Researcher: The surface this antibody Fv covers on its target, a UPAR/Ly6 domain-containing protein from Oncorhynchus, is a largely hydrophobic helix and neighbouring strands, bordered by charged loops.

The target sequence is: VFVFCTGFLLFTVDCCGLRCNLCIGNGCRNTVETCRIDHDTCATVIFKYPLPISYFKRCMKMSAYMLLGSNKDIDAYCCTTNQCN

The starting design is: VH: DVQLQESGPSLVKPSQTLSLTCSVTGDSVTSGAWSWIRKFPGNRLEYMGYVLSNGTIIYNPSLKSRISITRDTSKNQYYLDLNSVTTEDTATYYCANISRNYWGQGTLVTVSA VL: DIVLTQSPATLSVTPGNSVSLSCRASQSIDFLLHWYQQKSHESPRLLIKFATQLQSGIPSRFSGSGSGTDFTLSINSVETEDFGMYFCQQLDDDPLTFGGGTKLEIK

Structure prediction before any mutation:
């Protein structure tokens, strides 16, 4: 079996990079974004303050996600499979 | 009551290593993210790097070959080493935890022959 | 690197008047932006977190707005203690970066 891009694409490998749900703010509807090469996780970030913006979902770099989660006013969750957030 | 205090030399010669200590009281250096930030003459701020709670360290790429950030949990301190300094490294150096809004008072380091 | 461009570089104002300071990001950072005040010989003081959230202990005359690439810090009825430098900072991607600052000075 030859695959022209054999580090390629012919199996379950997702060569297009991670895809995450994108949603900003209360009542938002998910759309899908393809992550930039330097964004390696899908995040959900919930702000305890203030109203009305209370959460978002998007691609994030893991280090940025961890920095946000160290804030006591934020609950943050991440995952690394397509649209897992 | 959390306090951060920078300590180290105020004068360093070119080509030497600048070494600073941040002493933290009131919180653990293992909780949250701990940073070094500097302010140049002329009021430009630069985020030098930070260490995350899991030990991962993120350096500013502009400094990556010269910078080291470490911590000592038994002393509740973290450190900055900046190698091969030049006069362009003259700045006020801050230790900080921006996610918890903690800042040290800052220490001026002058690099001069 | 995400570049934050602040304008104006200097803003002169008579106490009692209101001002707005601009920060523009080179790419969308959604609302992952903080505003700081820094007076001479002091550490930065967090004013606004995440573009719009007033930090505890900061007077309500300060407010933040914007998202994406364009952000504004507003100060209603400037007081004499408000003079100094103002910086925006993004938290979206490494390296974390600051804007070049706006100096607010008495007219």
């Amino acid at each position: 079996v030859f695959v022209f891009c054999t580090g390629f694409l012919l199996f379950t490998v997702d060569c297009c990079g991670l895809r995450c749900n994108l949603c900003i703010g209360n009542g938002c509807r998910n759309t899908v974004e393809t992550c930039r090469i330097d964004h390696d996780t899908c995040a959900t970030v919930i702000f305890k303050y203030p109203l009305p913006i209370s959460y978002f979902k998007r691609c994030m770099k893991m280090s940025a996600y961890m920095l946000l989660g160290s804030n006591k006013d934020i609950d943050a969750y991440c995952c690394t499979t397509n649209q897992c957030n | 009551d959390v306090q951060l205090q920078e300590s180290g030399p105020s004068l360093v010669k070119p080509s030497q290593t600048l070494s600073l200590t941040c002493s933290v009281t009131g919180d653990s250096v293992t909780s949250g993210a701990w940073s070094w930030i500097r302010k140049f003459p002329g009021n430009r701020l630069e985020y030098m790097g930070y260490v995350l709670s899991n030990g991962t360290i993120i350096y500013n790429p502009s400094l990556k070959s010269r910078i080291s950030i470490t911590r000592d949990t038994s002393k509740n301190q973290y450190y900055l080493d900046l190698n091969s300094v030049t006069t362009e490294d003259t700045a006020t150096y801050y230790c900080a935890n921006i996610s918890r809004n903690y800042w040290g008072q800052g220490t001026l380091v002058t690099v001069s022959a | 690197d995400i570049v934050l461009t602040q304008s104006p570089a200097t803003l002169s104002v008579t106490p009692g008047n209101s001002v707005s300071l601009s920060c523009r990001a080179s790419q969308s950072i959604d609302f992952l932006l903080h505003w700081y005040q820094q007076k001479s010989h002091e550490s930065p003081r967090l004013l606004i977190k995440f573009a719009t959230q007033l930090q505890s202990g900061i007077p309500s005359r300060f407010s933040g707005s914007g998202s994406g690439t364009d952000f504004t810090l507003s100060i209603n009825s400037v007081e004499t203690e408000d003079f100094g430098m103002y910086f925006c900072q993004q938290l979206d991607d490494d390296p974390l970066t600051f804007g070049g600052g706006t100096k607010l000075e008495i007219k």

Modeller: All structures and binding effects here come from computation, not measurement. Numbering runs sequentially along each chain, with binder residues marked heavy or light.

Researcher: Light L91 grazes target A64 and L67, while light D94 salt-bridges target K61 and hydrogen-bonds to S63. After light L91S and D94T, does predicted binding go down?

Modeller: No, it goes up, and this becomes the working design. Light S91 grazes target L68, while light T94 hydrogen-bonds to target K61 and S63 and rests against S63 and A64. Threonine's hydroxyl and methyl may suit this partly polar spot, but either mutation could be responsible.

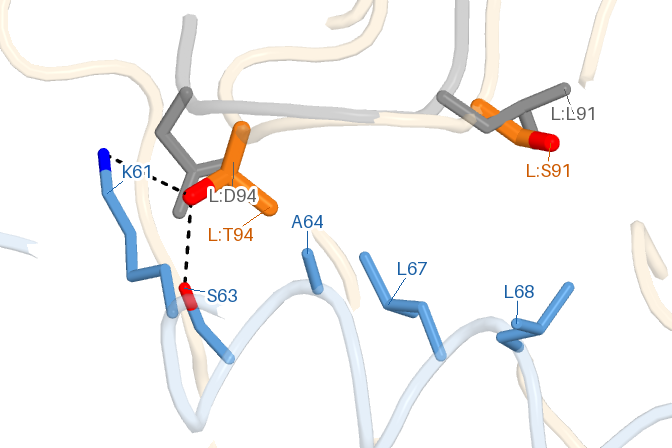
Light D94T and L91S, with old side chains gray, new ones orange, and target K61, S63, A64, L67 and L68 blue. Only one of the repeated predictions is pictured each time, with dashes for its possible hydrogen bonds; the description keeps to bonds found in a majority of the models.

Researcher: Light L32 contacts target F56, and light L96 contacts target L67. Would light L32V with L96T be expected to raise or lower binding relative to the working design?

Modeller: Lower it, most likely by a lot. Light V32 still reaches target F56, but light T96 has no stable contact, and heavy L52 and I58 lose target L67. Uncovering that leucine is a plausible cause, though the mutations aren't separated.

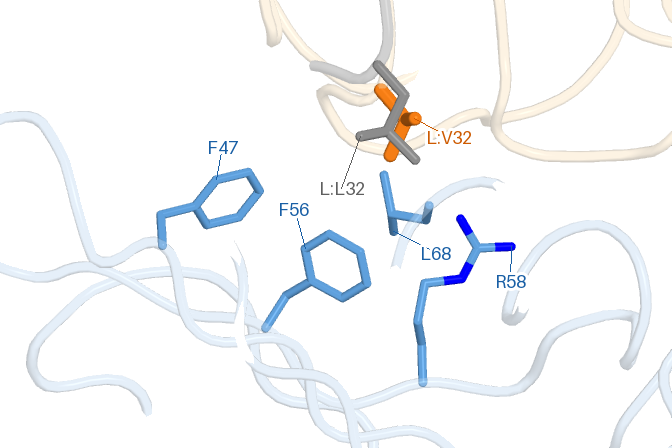
Light L32V beside target F47, F56, R58 and L68.

Researcher: Heavy Y50 lies against target L67. What's heavy Y50W likely to do to binding?

Modeller: Likely nothing, so tyrosine stays. Tryptophan also covers target L67, while heavy L52 loses that contact. The larger ring seems to add nothing useful.

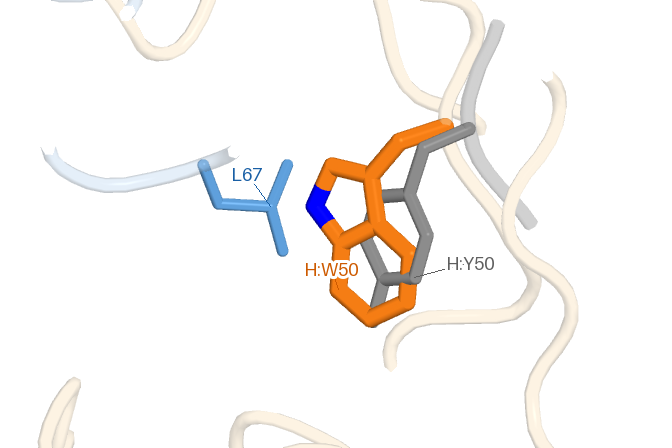
Heavy Y50W beside target L67.

Researcher: Heavy L52 touches target M66 and L67. How does heavy L52Q alter recognition of the target?

Modeller: Predicted recognition worsens sharply. Glutamine keeps only target M66, heavy T56 loses M66, and heavy I58 loses L67. New hydrogen bonds elsewhere don't compensate. A polar amide probably fits poorly against this greasy stretch of helix.

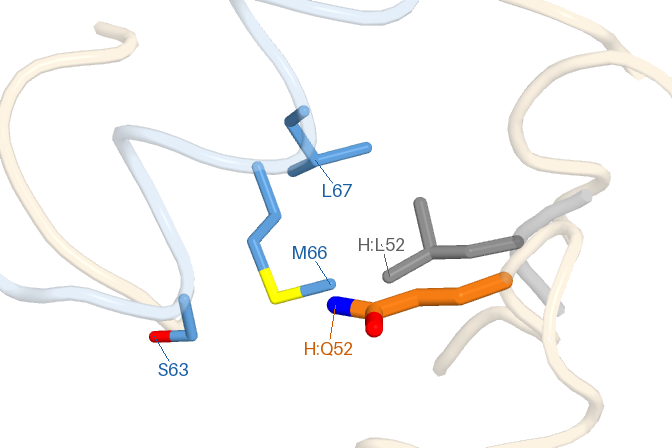
Heavy L52Q beside target S63, M66 and L67.

Researcher: Light D93 salt-bridges target R36 and K61, close to the like-charged D38, and light T94 hydrogen-bonds to target K61 and S63. What's the predicted effect of light D93P with T94W, in brief?

Modeller: Strongly negative. The variant has no reliable placement on the target, so contacts can't explain it. Proline may distort the loop, or tryptophan may crowd the helix.

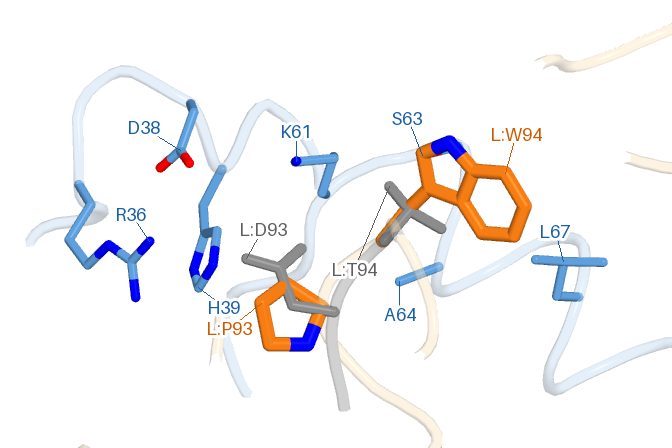
Light T94W and D93P, laid onto the earlier design's pose, beside target R36, D38, K61 and S63.

Researcher: Light D30 salt-bridges target R58, and light F50 sits against target F47 and I74. Does light D30V with F50W reduce predicted affinity?

Modeller: No, it raises it greatly, and both join the working design. Light V30 lies against target I24 and R58. Light W50 keeps the old contacts, adds target Y49, L51, L68 and N71, and hydrogen-bonds to Y49. Broader packing apparently outweighs the lost salt bridge, though each mutation's share is unknown.

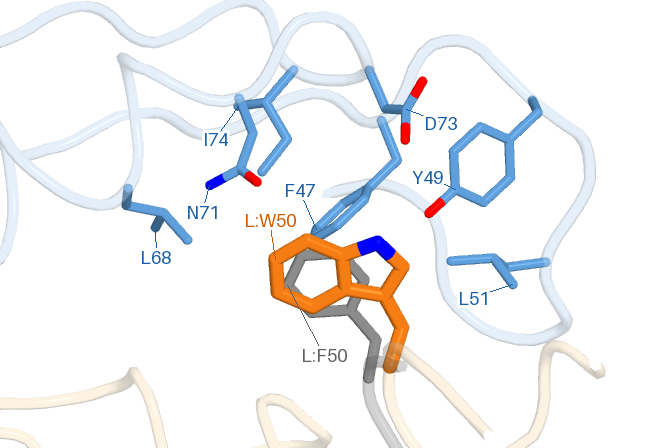
Light F50W among target F47, Y49, L51, L68, N71 and I74.

Researcher: Light Q27 hydrogen-bonds to target R36. Light D93 pairs with target R36 and K61 and now hydrogen-bonds to H39. After light Q27E and D93Q, does modelled binding fall?

Modeller: No, it stays about level, and neither is kept. Light E27 salt-bridges target R36, while light Q93 only brushes its target neighbours. The new charge pair, or less repulsion from target D38, may offset the lost bonds.

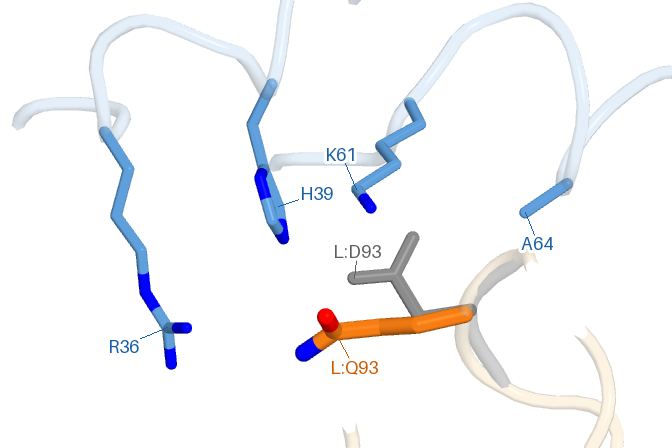
Light D93Q beside target R36, H39, K61 and A64.

Researcher: Heavy T56 touches target M66, and light L32 touches target F47, F56 and L68. Would heavy T56R with light L32F be expected to raise or lower binding?

Modeller: Lower it, most likely. Heavy R56 keeps target M66, but light F32 loses target L68, and light W50 loses its hydrogen bond to target Y49. The rigid ring may disturb its neighbours, although the arginine could also contribute.

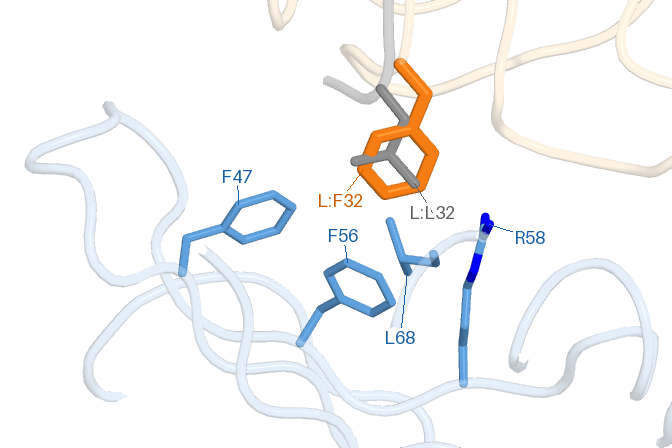
Light L32F beside target F47, F56, R58 and L68.

Researcher: Heavy L52 contacts target M66 and L67, while light S91 only skims target L68. What's heavy L52I with light S91Y likely to do?

Modeller: Likely nothing overall, so the working design stands. Light Y91 covers target L67 and L68 and hydrogen-bonds to N71 and the L67 backbone. However, heavy I52 keeps only target M66, and light W50 loses target Y49. Gains and losses may cancel.

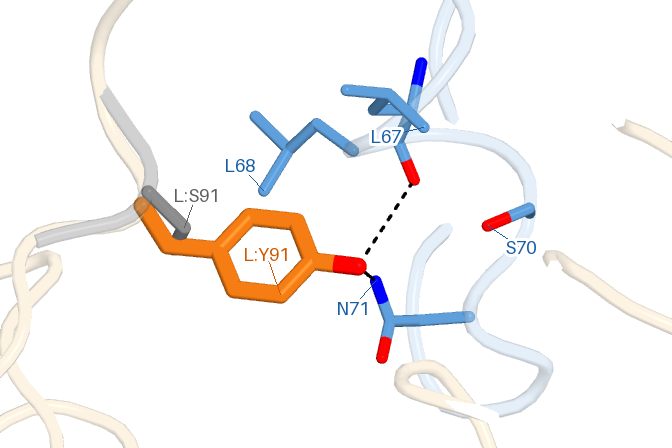
Light S91Y beside target L67, L68, S70 and N71.

Researcher: Heavy I98 grazes target L67, and light T94 hydrogen-bonds to target K61 and S63. How does heavy I98W with light T94F alter recognition?

Modeller: It is predicted to worsen greatly. Heavy W98 meets target N71. Light F94 keeps its backbone bond to target K61 but lacks a hydroxyl for S63, and heavy S99 loses a hydrogen bond to target S70. Either bulky ring could be upsetting the fit along the helix.

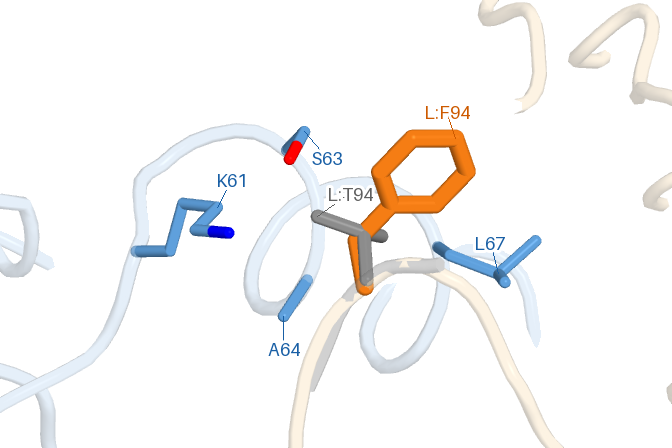
Light T94F beside target K61, S63, A64 and L67.

Researcher: Light F31 rests against target F47, I53 and F56. What's the predicted effect of light F31N?

Modeller: Positive, and it enters the working design. Asparagine still touches target F47 and I53 and adds a hydrogen bond to the I53 backbone. Light V30 gains target I53 and F56, and light W50 hydrogen-bonds to target D73. The smaller amide probably satisfies an exposed backbone group while letting its neighbours settle closer.

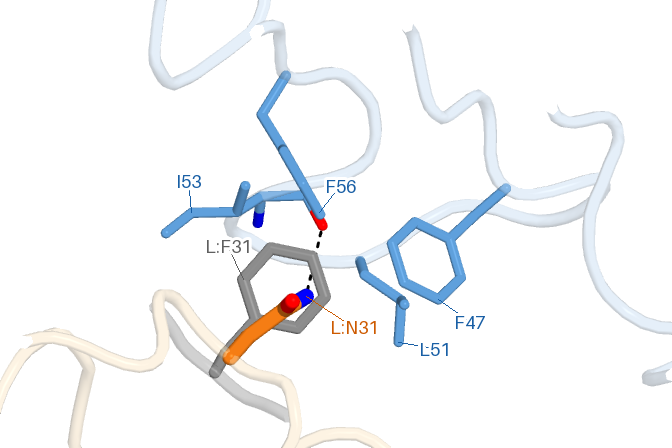
Light F31N beside target F47, L51, I53 and F56.

Researcher: Light D92 salt-bridges target R58, and light D93 engages target R36, H39 and K61. Does light D92W with D93W reduce computed affinity?

Modeller: Yes, severely, and no dependable binding arrangement emerges. Without contacts to inspect, I can only infer that trading both acids for bulky rings suits this mostly basic patch poorly.

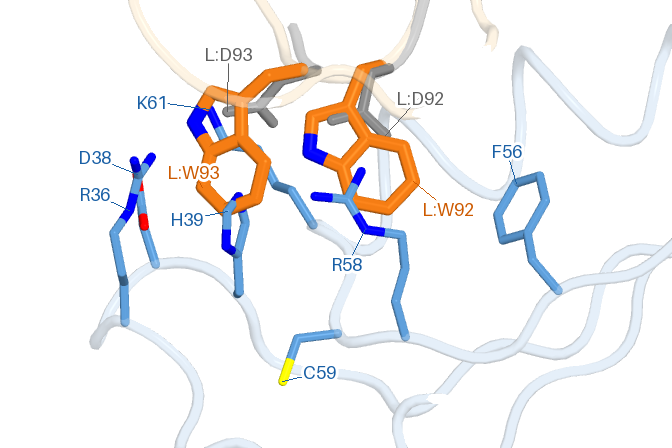
Light D93W and D92W, laid onto the earlier design's pose, beside target R36, H39, R58 and K61.

Researcher: Light T52 touches target P52. After light T52F, does predicted binding drop?

Modeller: No, it stays roughly level, and threonine remains. Phenylalanine touches the same proline, while light Q53 loses target L51. The extra bulk seems to find nothing more to grip.

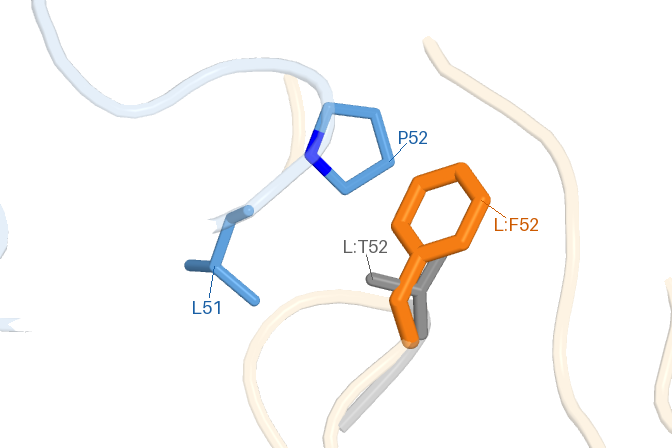
Light T52F beside target L51 and P52.

Researcher: Heavy I58 contacts target S63 and L67, and light T52 contacts target P52. Would heavy I58L with light T52I be expected to raise or lower binding?

Modeller: Neither; binding would likely be unchanged, so they aren't adopted. Heavy L58 keeps the same partners. Light I52 adds target L51 as light Q53 loses it, which looks like an even trade.

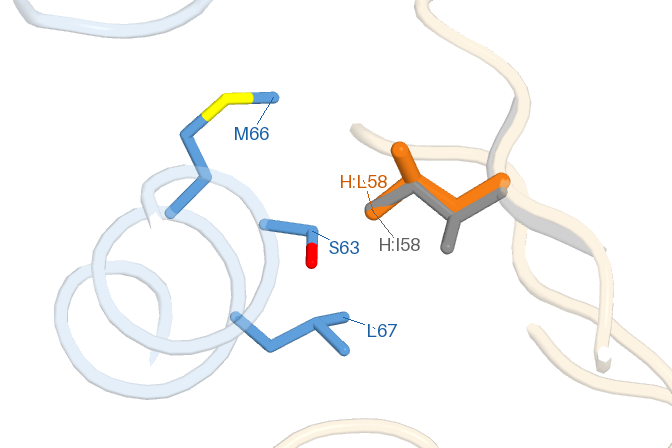
Heavy I58L beside target S63, M66 and L67.

Researcher: Light S28 hydrogen-bonds through its backbone to target R58, and light K49, in the framework, salt-bridges target D73. What's light S28Q with K49Q likely to do to binding?

Modeller: Likely nothing, and neither is kept. Light Q28 retains the backbone bond, while light Q49 only skims target N71 and D73. That salt bridge may be worth little, as is common for solvent-exposed pairs.

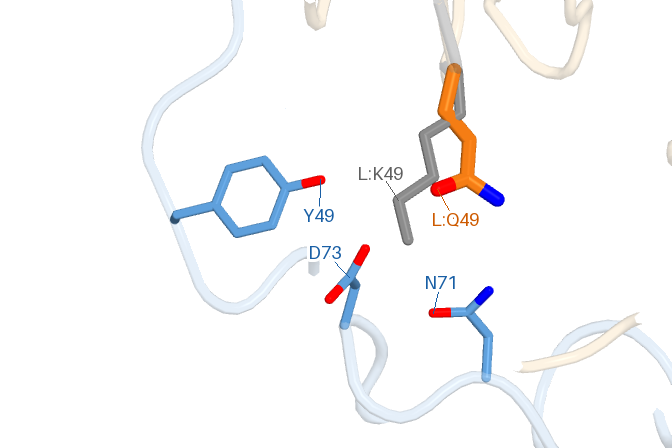
Light K49Q beside target Y49, N71 and D73.

Researcher: Which design comes out best overall?

Modeller: The one carrying light D30V, F31N, F50W, L91S and D94T, with the heavy chain unchanged. It is predicted to bind far better than the start, with a confidently modelled interface.

Its sequence is: VH: DVQLQESGPSLVKPSQTLSLTCSVTGDSVTSGAWSWIRKFPGNRLEYMGYVLSNGTIIYNPSLKSRISITRDTSKNQYYLDLNSVTTEDTATYYCANISRNYWGQGTLVTVSA VL: DIVLTQSPATLSVTPGNSVSLSCRASQSIVNLLHWYQQKSHESPRLLIKWATQLQSGIPSRFSGSGSGTDFTLSINSVETEDFGMYFCQQSDDTPLTFGGGTKLEIK

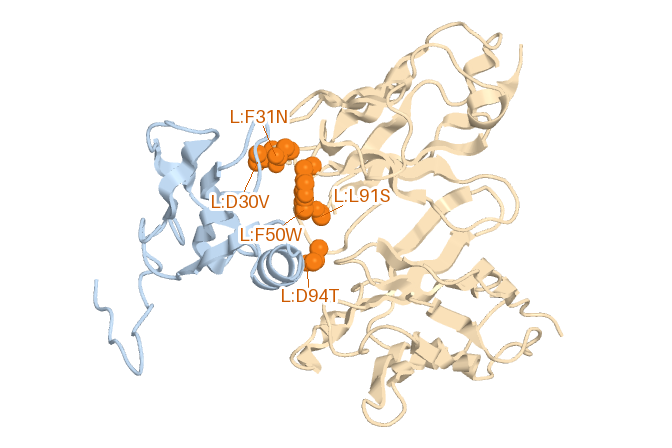
The whole final complex, with the target pale blue, the binder pale orange and side chains that differ from the start as orange spheres.

Researcher: What does this target want from a binder?

Modeller: The predictions favor broad hydrophobic coverage with well-placed hydrogen bonds. Light W50 spreads a large aromatic ring across target F47, Y49, L68 and I74, while aliphatic light V30 and L32 cover target F56. Light N31, the only improvement isolated as a single mutation, offers an amide to the target I53 backbone.

Along the helix, they favor nonpolar packing from heavy L52, heavy I58 and light L96 around target M66 and L67. Small hydroxyl residues flank that patch, with light T94 at target S63 and heavy S99 at target S70. Acidic light D92 and D93 face target R58, R36 and K61, although light D93Q is tolerated alongside light Q27E.

They argue against glutamine at heavy 52. Paired mutations also caution against shrinking light L32 and L96 together, putting aromatics at light 32, light 94 or heavy 98, and replacing both light D92 and D93 with tryptophan.